# Editing a nanobody against an SMI1/KNR4 family protein

The surface this nanobody covers is a mostly helical patch on its target, an SMI1/KNR4 family protein from Pseudoteredinibacter. Helices from both ends of the target chain meet here, mixing hydrophobic and charged side chains. Every structure and effect described below is computed rather than measured.

Target sequence: MALNEDFEEVLEALQEIAERVPVPLDLPEHDDLVDIEEAILLPIPPIYRDFLLHASDLIIGSLEPATAADPSSHSYLADMAPEAWQRGLSRELLPICPCPEGYYAVNQDDEIVLWHFDGNTEEAAESIWHWARDIWANS

Starting binder sequence: QVQLQESGGGLVQPGGSLRLSCAASGSLFVLGIVGWYRQAPGKQREPVAISDILYPDEYAEPVKGRFTISRDNAQNKVYLQMNSLKPEDTAVYYCWLENTATGEESWGQGTQVTVSS

Residues are numbered sequentially along each chain, not by an antibody scheme. All edits are to the binder, in its loops CDR1, CDR2 and CDR3. Each variant is built on the running best, initially the starting design, and compared with it.

## Variant 1

Two CDR2 edits come together: isoleucine 53 to phenylalanine and leucine 54 to serine. Ile53 rests on target Glu9 and Val10, while Leu54 nestles among target Leu3, Val10, Trp129, His130 and Arg133.

For this pair, the predicted binding verdict is strongly unfavorable. No reliable pose emerges, and the starting design stays. Serine probably leaves a hydrophobic pocket unfilled, though either edit could be responsible.

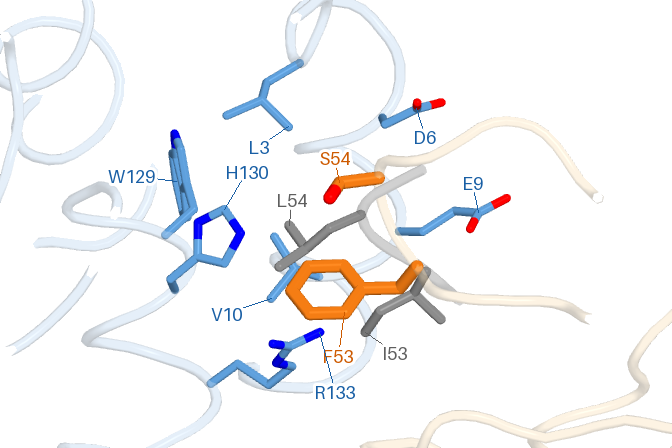
Isoleucine 53 to phenylalanine and leucine 54 to serine are laid onto the earlier pose, with old side chains gray, new ones orange and target residues, including Val10 and Trp129, blue. Throughout, dashed lines are the polar contacts of just the one model drawn; the text counts only contacts that most of the models share.

## Variant 2

The edit is valine 30 to alanine in CDR1, where the valine leans on target Ala13.

The takeaway is that predicted binding deteriorates, so this variant is set aside. The binder cannot be placed with confidence. Valine's two extra methyl groups may help steady the starting interface.

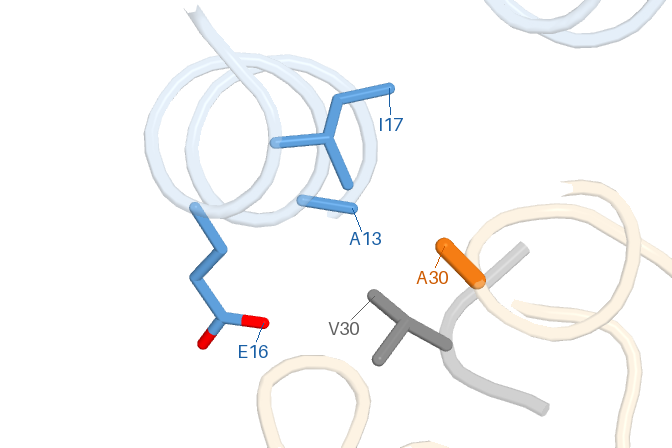
Valine 30 to alanine appears beside target Ala13, Glu16 and Ile17.

## Variant 3

Valine 30 to alanine now joins leucine 54 to phenylalanine and, in CDR3, alanine 101 to glycine. Val30 meets target Ala13, Leu54 occupies the pocket by target Trp129, and Ala101 grazes target Asp134 and Asn138.

Should the binder carry all three, its affinity is predicted to rise, and this becomes the running best. Phe54 lies against target Phe7, Val10, Trp129, His130 and Arg133, while Ala30 and Gly101 make only glancing contact. Binder Asn99 gains a hydrogen bond to target Asn138, although binder Ile53 and Tyr55 lose some contacts. The ring plausibly suits this aromatic pocket, but its contribution is not isolated.

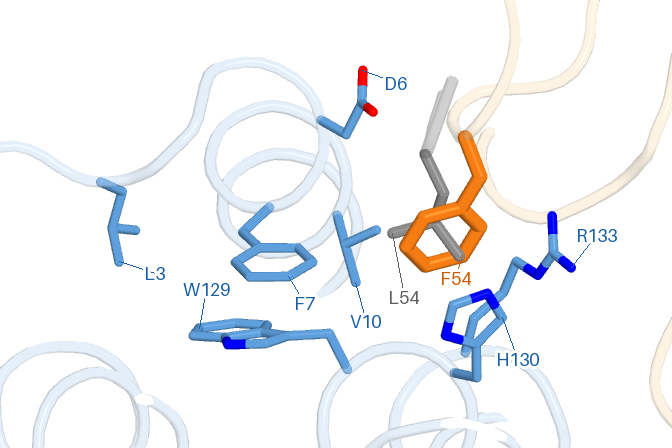
Leucine 54 to phenylalanine is shown among target Phe7, Val10, Trp129 and His130.

## Variant 4

The edits are leucine 31 to phenylalanine in CDR1 and aspartate 52 to proline in CDR2. Leu31 touches target Ala13 and Arg133, and Asp52 forms a salt bridge with that same arginine.

The computed verdict on binding is heavily unfavorable, and neither edit is kept. There is no dependable pose to inspect. Proline cannot supply the salt bridge, and the larger phenylalanine may also crowd the helices.

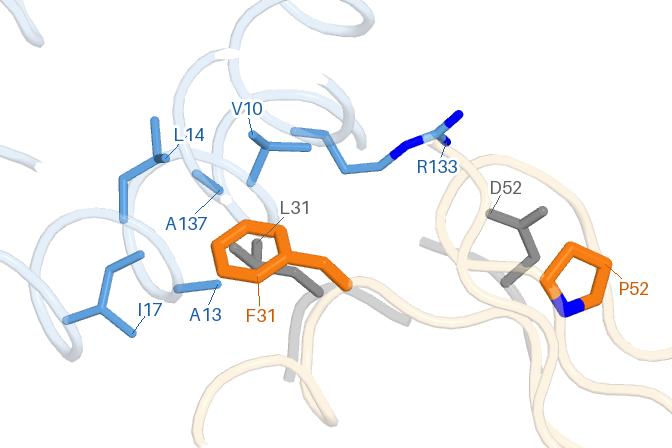
Leucine 31 to phenylalanine and aspartate 52 to proline appear near target Ala13, Ile17 and Arg133.

## Variant 5

The edit is glycine 101 to threonine, where CDR3 brushes target Asp134 and Asn138.

The upshot is that modelled binding deteriorates sharply, so glycine stays. The pose is uncertain, but a branched side chain may be too bulky here or may restrict the loop's turn.

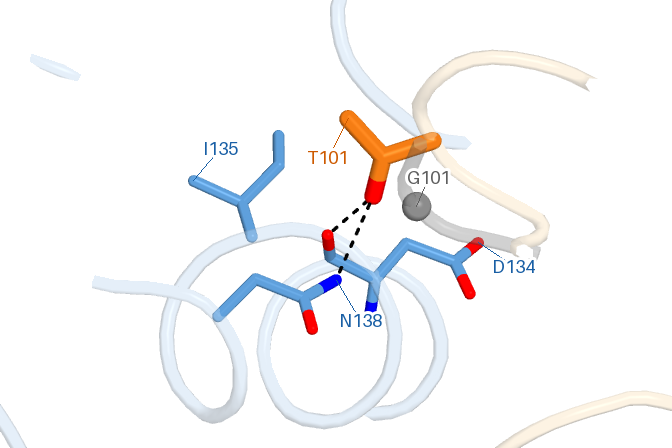
Glycine 101 to threonine is drawn with target Asp134, Ile135 and Asn138.

## Variant 6

In CDR1, the edit is leucine 28 to proline. The leucine only just reaches target Ala137 and Asn138.

With proline here, expected affinity rises, and the edit is carried forward. Pro28 sits against the other target helix, at Ala13, Glu16 and Ile17, and binder Leu31 now also reaches target Ile17. The rigid ring may shape the loop to fit that helix while offering it a nonpolar surface.

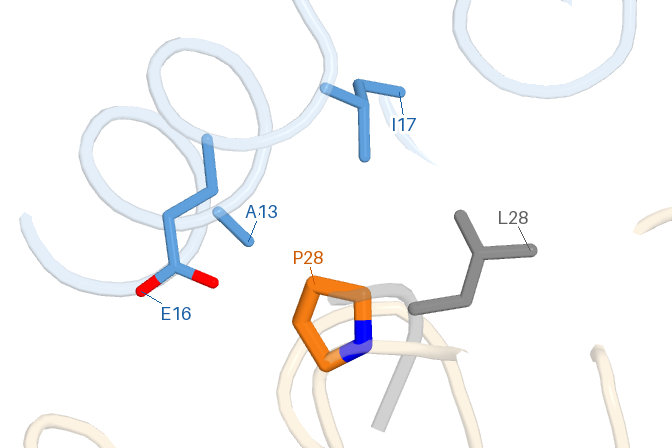
Leucine 28 to proline is shown by target Ala13, Glu16 and Ile17, with the old binder laid onto the new pose.

## Variant 7

The edit is glycine 32 to leucine, at a CDR1 position that skims target Arg133.

Looking at this edit, the predicted binding verdict is favorable, and Leu32 joins the running best. It has no persistent target contact, so contacts do not explain the gain. It might stabilize the loop from within.

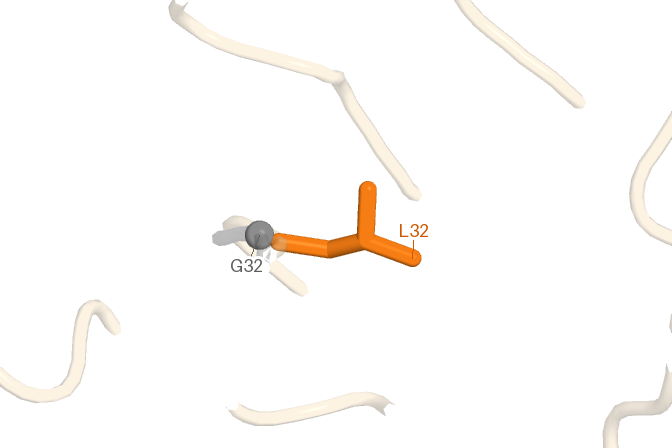
Glycine 32 to leucine is shown with no target residue close enough to draw.

## Variant 8

This variant combines proline 28 to leucine with threonine 100 to proline. Pro28 contacts target Ala13, Glu16 and Ile17, while Thr100 in CDR3 hydrogen-bonds to target Arg133 and Asp134.

Here the takeaway is weaker predicted binding, and both edits are dropped. Leu28 retains only target Ile17, and Pro100 touches threonine's partners without hydrogen bonding. Binder Ala30 and Leu31 also lose contacts. The earlier preference for Pro28 suggests that its removal contributes, and the lost hydrogen bonds may add to the cost.

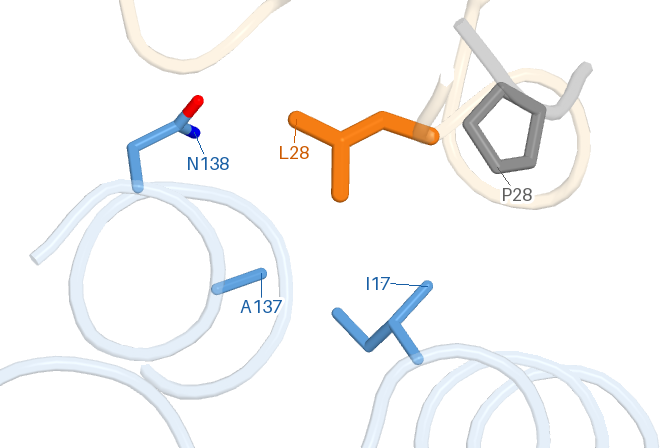
Proline 28 to leucine appears with target Ile17, Ala137 and Asn138, with the old binder laid onto the new pose.

## Variant 9

The edits are alanine 30 to tyrosine, phenylalanine 54 to histidine and threonine 102 to asparagine. Ala30 now touches target Glu9, Phe54 fills the aromatic pocket, and Thr102 in CDR3 meets target Asn138.

Should the binder carry this set, its computed affinity falls steeply, so the running best stands. No trustworthy pose results. Histidine may be too polar for the pocket, but the other edits could matter as much.

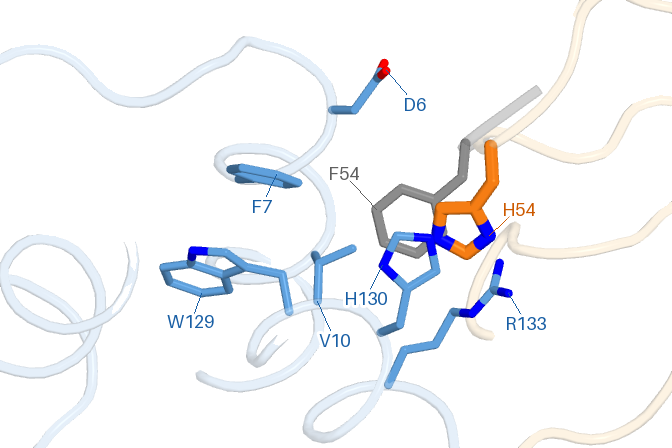
Phenylalanine 54 to histidine is laid onto the earlier pose among target Phe7, Val10 and Trp129.

## Variant 10

The edit is phenylalanine 29 to isoleucine, at a CDR1 position with no lasting target contact.

The modelled binding verdict is favorable, and Ile29 is kept. It too stays off the target, while binder Leu31 loses target Ala137 and binder Thr100 loses its hydrogen bond to target Arg133. These contacts leave the improvement unexplained.

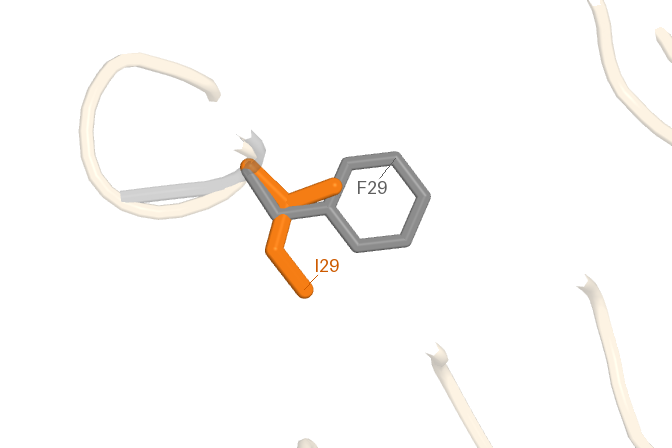
Phenylalanine 29 to isoleucine is shown with no target residue near enough to include.

## Variant 11

Leucine 31 to methionine accompanies glycine 101 to alanine. Leu31 lies against target Ala13, Ile17 and Arg133, and Gly101 lightly touches target Asp134 and Asn138.

In short, predicted binding deteriorates greatly, and neither edit is retained. Met31 trades target Ile17 for Leu14 and Ala137, and Ala101 settles against target Asn138. Binder Pro28 loses target Glu16, and binder Thr102 loses target Asn138. Both loops may be nudged out of place, but the edits' effects cannot be separated.

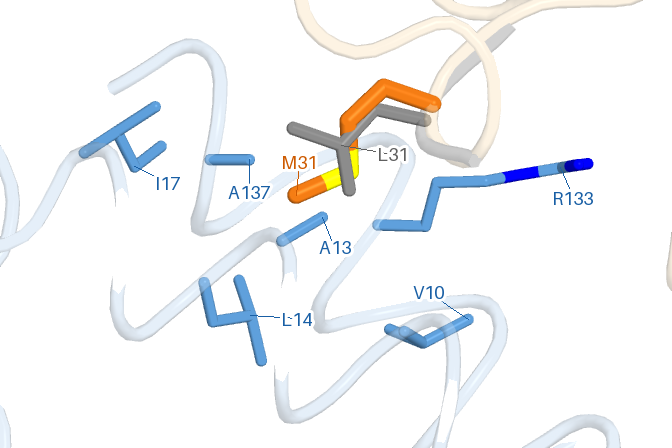
Leucine 31 to methionine is drawn among target Ala13, Leu14, Ile17, Arg133 and Ala137.

## Variant 12

The edit is isoleucine 53 to arginine. The isoleucine currently lies across target Asp6, Glu9 and Val10.

With arginine in place, affinity is expected to fall a long way, so Ile53 remains. Arg53 leaves target Val10 yet forms salt bridges with target Asp6 and Glu9, so the contacts hardly explain so large a drop. The bridges may fail to repay the cost of stripping water from the charges and immobilizing a long side chain.

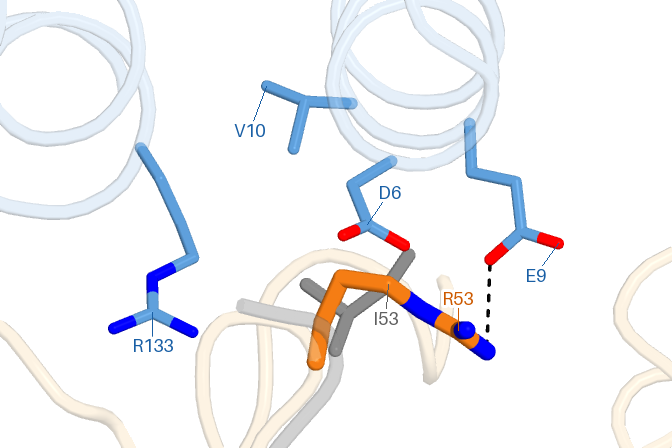
Isoleucine 53 to arginine appears beside target Asp6, Glu9 and Val10.

## Variant 13

Both edits are in CDR3: glutamate 98 to leucine and threonine 100 to asparagine. Glu98 has no consistent target contact, and Thr100 hydrogen-bonds to target Asp134.

Taking the two together, the predicted binding verdict is favorable, giving a new running best. Asn100 keeps the hydrogen bond and also packs against target Asp134, while binder Leu31 regains target Ala137. Leu98 stays clear of the target. The gain could reflect the amide's fit, an indirect effect of Leu98, or both.

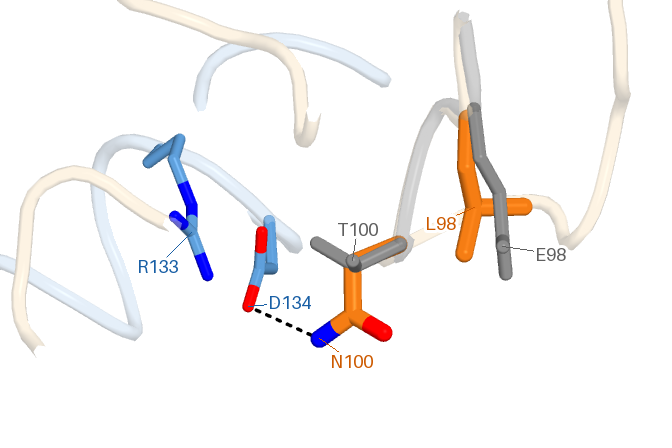
Threonine 100 to asparagine and glutamate 98 to leucine are shown with target Arg133 and Asp134.

## Variant 14

The edit is aspartate 52 to glycine, at the residue that pairs with target Arg133.

The takeaway is that computed binding weakens, and Asp52 stays. Gly52 makes no stable target contact, and binder Tyr55 loses its hydrogen bond to target His130. Binder Ile53 and Phe54 gain contacts, including a backbone hydrogen bond from Ile53 to target Arg133, but these apparently cannot replace the salt bridge.

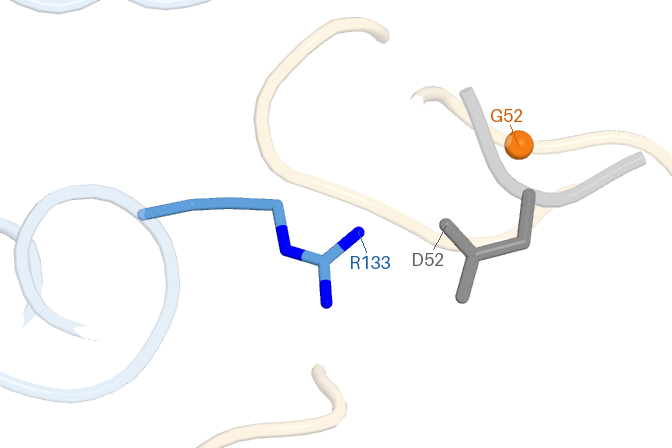
Aspartate 52 to glycine is drawn beside target Arg133.

## Variant 15

The edit is asparagine 100 to lysine. The asparagine rests against target Asp134 and hydrogen-bonds to it.

Should the binder carry lysine, its predicted affinity holds roughly steady, and the running best is unchanged. Lys100 touches target Asp134 without the hydrogen bond and brings its positive charge near target Arg133. Attraction and repulsion may roughly cancel.

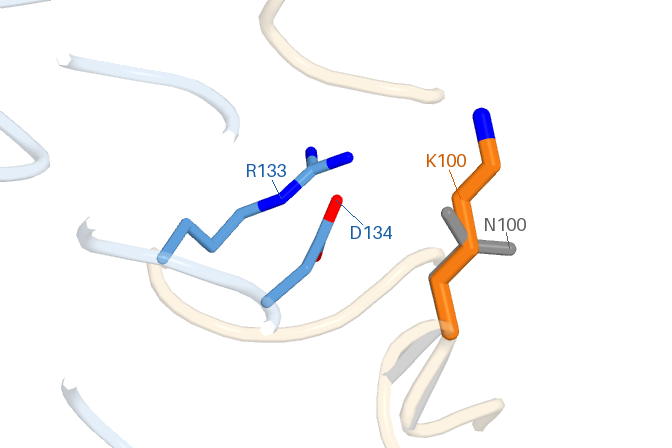
Asparagine 100 to lysine appears with target Arg133 and Asp134.

## What this target wants from a binder

The overall best is variant 13, with a confidently modelled interface and far better predicted binding than the start. Its retained edits give it Pro28, Ile29, Ala30, Leu32, Phe54, Leu98, Asn100 and Gly101.

Final binder sequence: QVQLQESGGGLVQPGGSLRLSCAASGSPIALLIVGWYRQAPGKQREPVAISDIFYPDEYAEPVKGRFTISRDNAQNKVYLQMNSLKPEDTAVYYCWLLNNGTGEESWGQGTQVTVSS

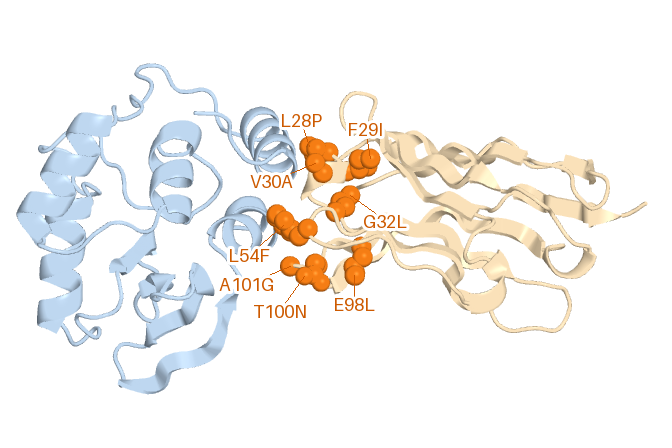
The whole final complex shows the target in pale blue and the binder in pale orange, with side chains that differ from the start as orange spheres.

The predictions favor nonpolar packing across the two helices. On the binder, this means a rigid Pro28 and an aliphatic Leu31 against target Ala13 and Ile17, an aliphatic Ile53 along target Asp6 and Glu9, and an aromatic Phe54 in the pocket lined by target Phe7, Val10 and Trp129.

Around this core they favor matched polar groups, notably an acidic Asp52 opposite target Arg133. Binder Tyr55 hydrogen-bonds to target Glu126 and His130, while binder Asn99, Asn100 and framework Asn73 bond to target Asn138, Asp134 and Glu9, respectively. Binder Ile29 and Leu32 are also favored, despite lacking steady target contact.

The predictions argue against removing the binder's acid at 52 or placing arginine at 53 or threonine at 101. Less certainly, because those edits come in combinations, they also disfavor replacing Leu31 or putting a polar side chain at 54.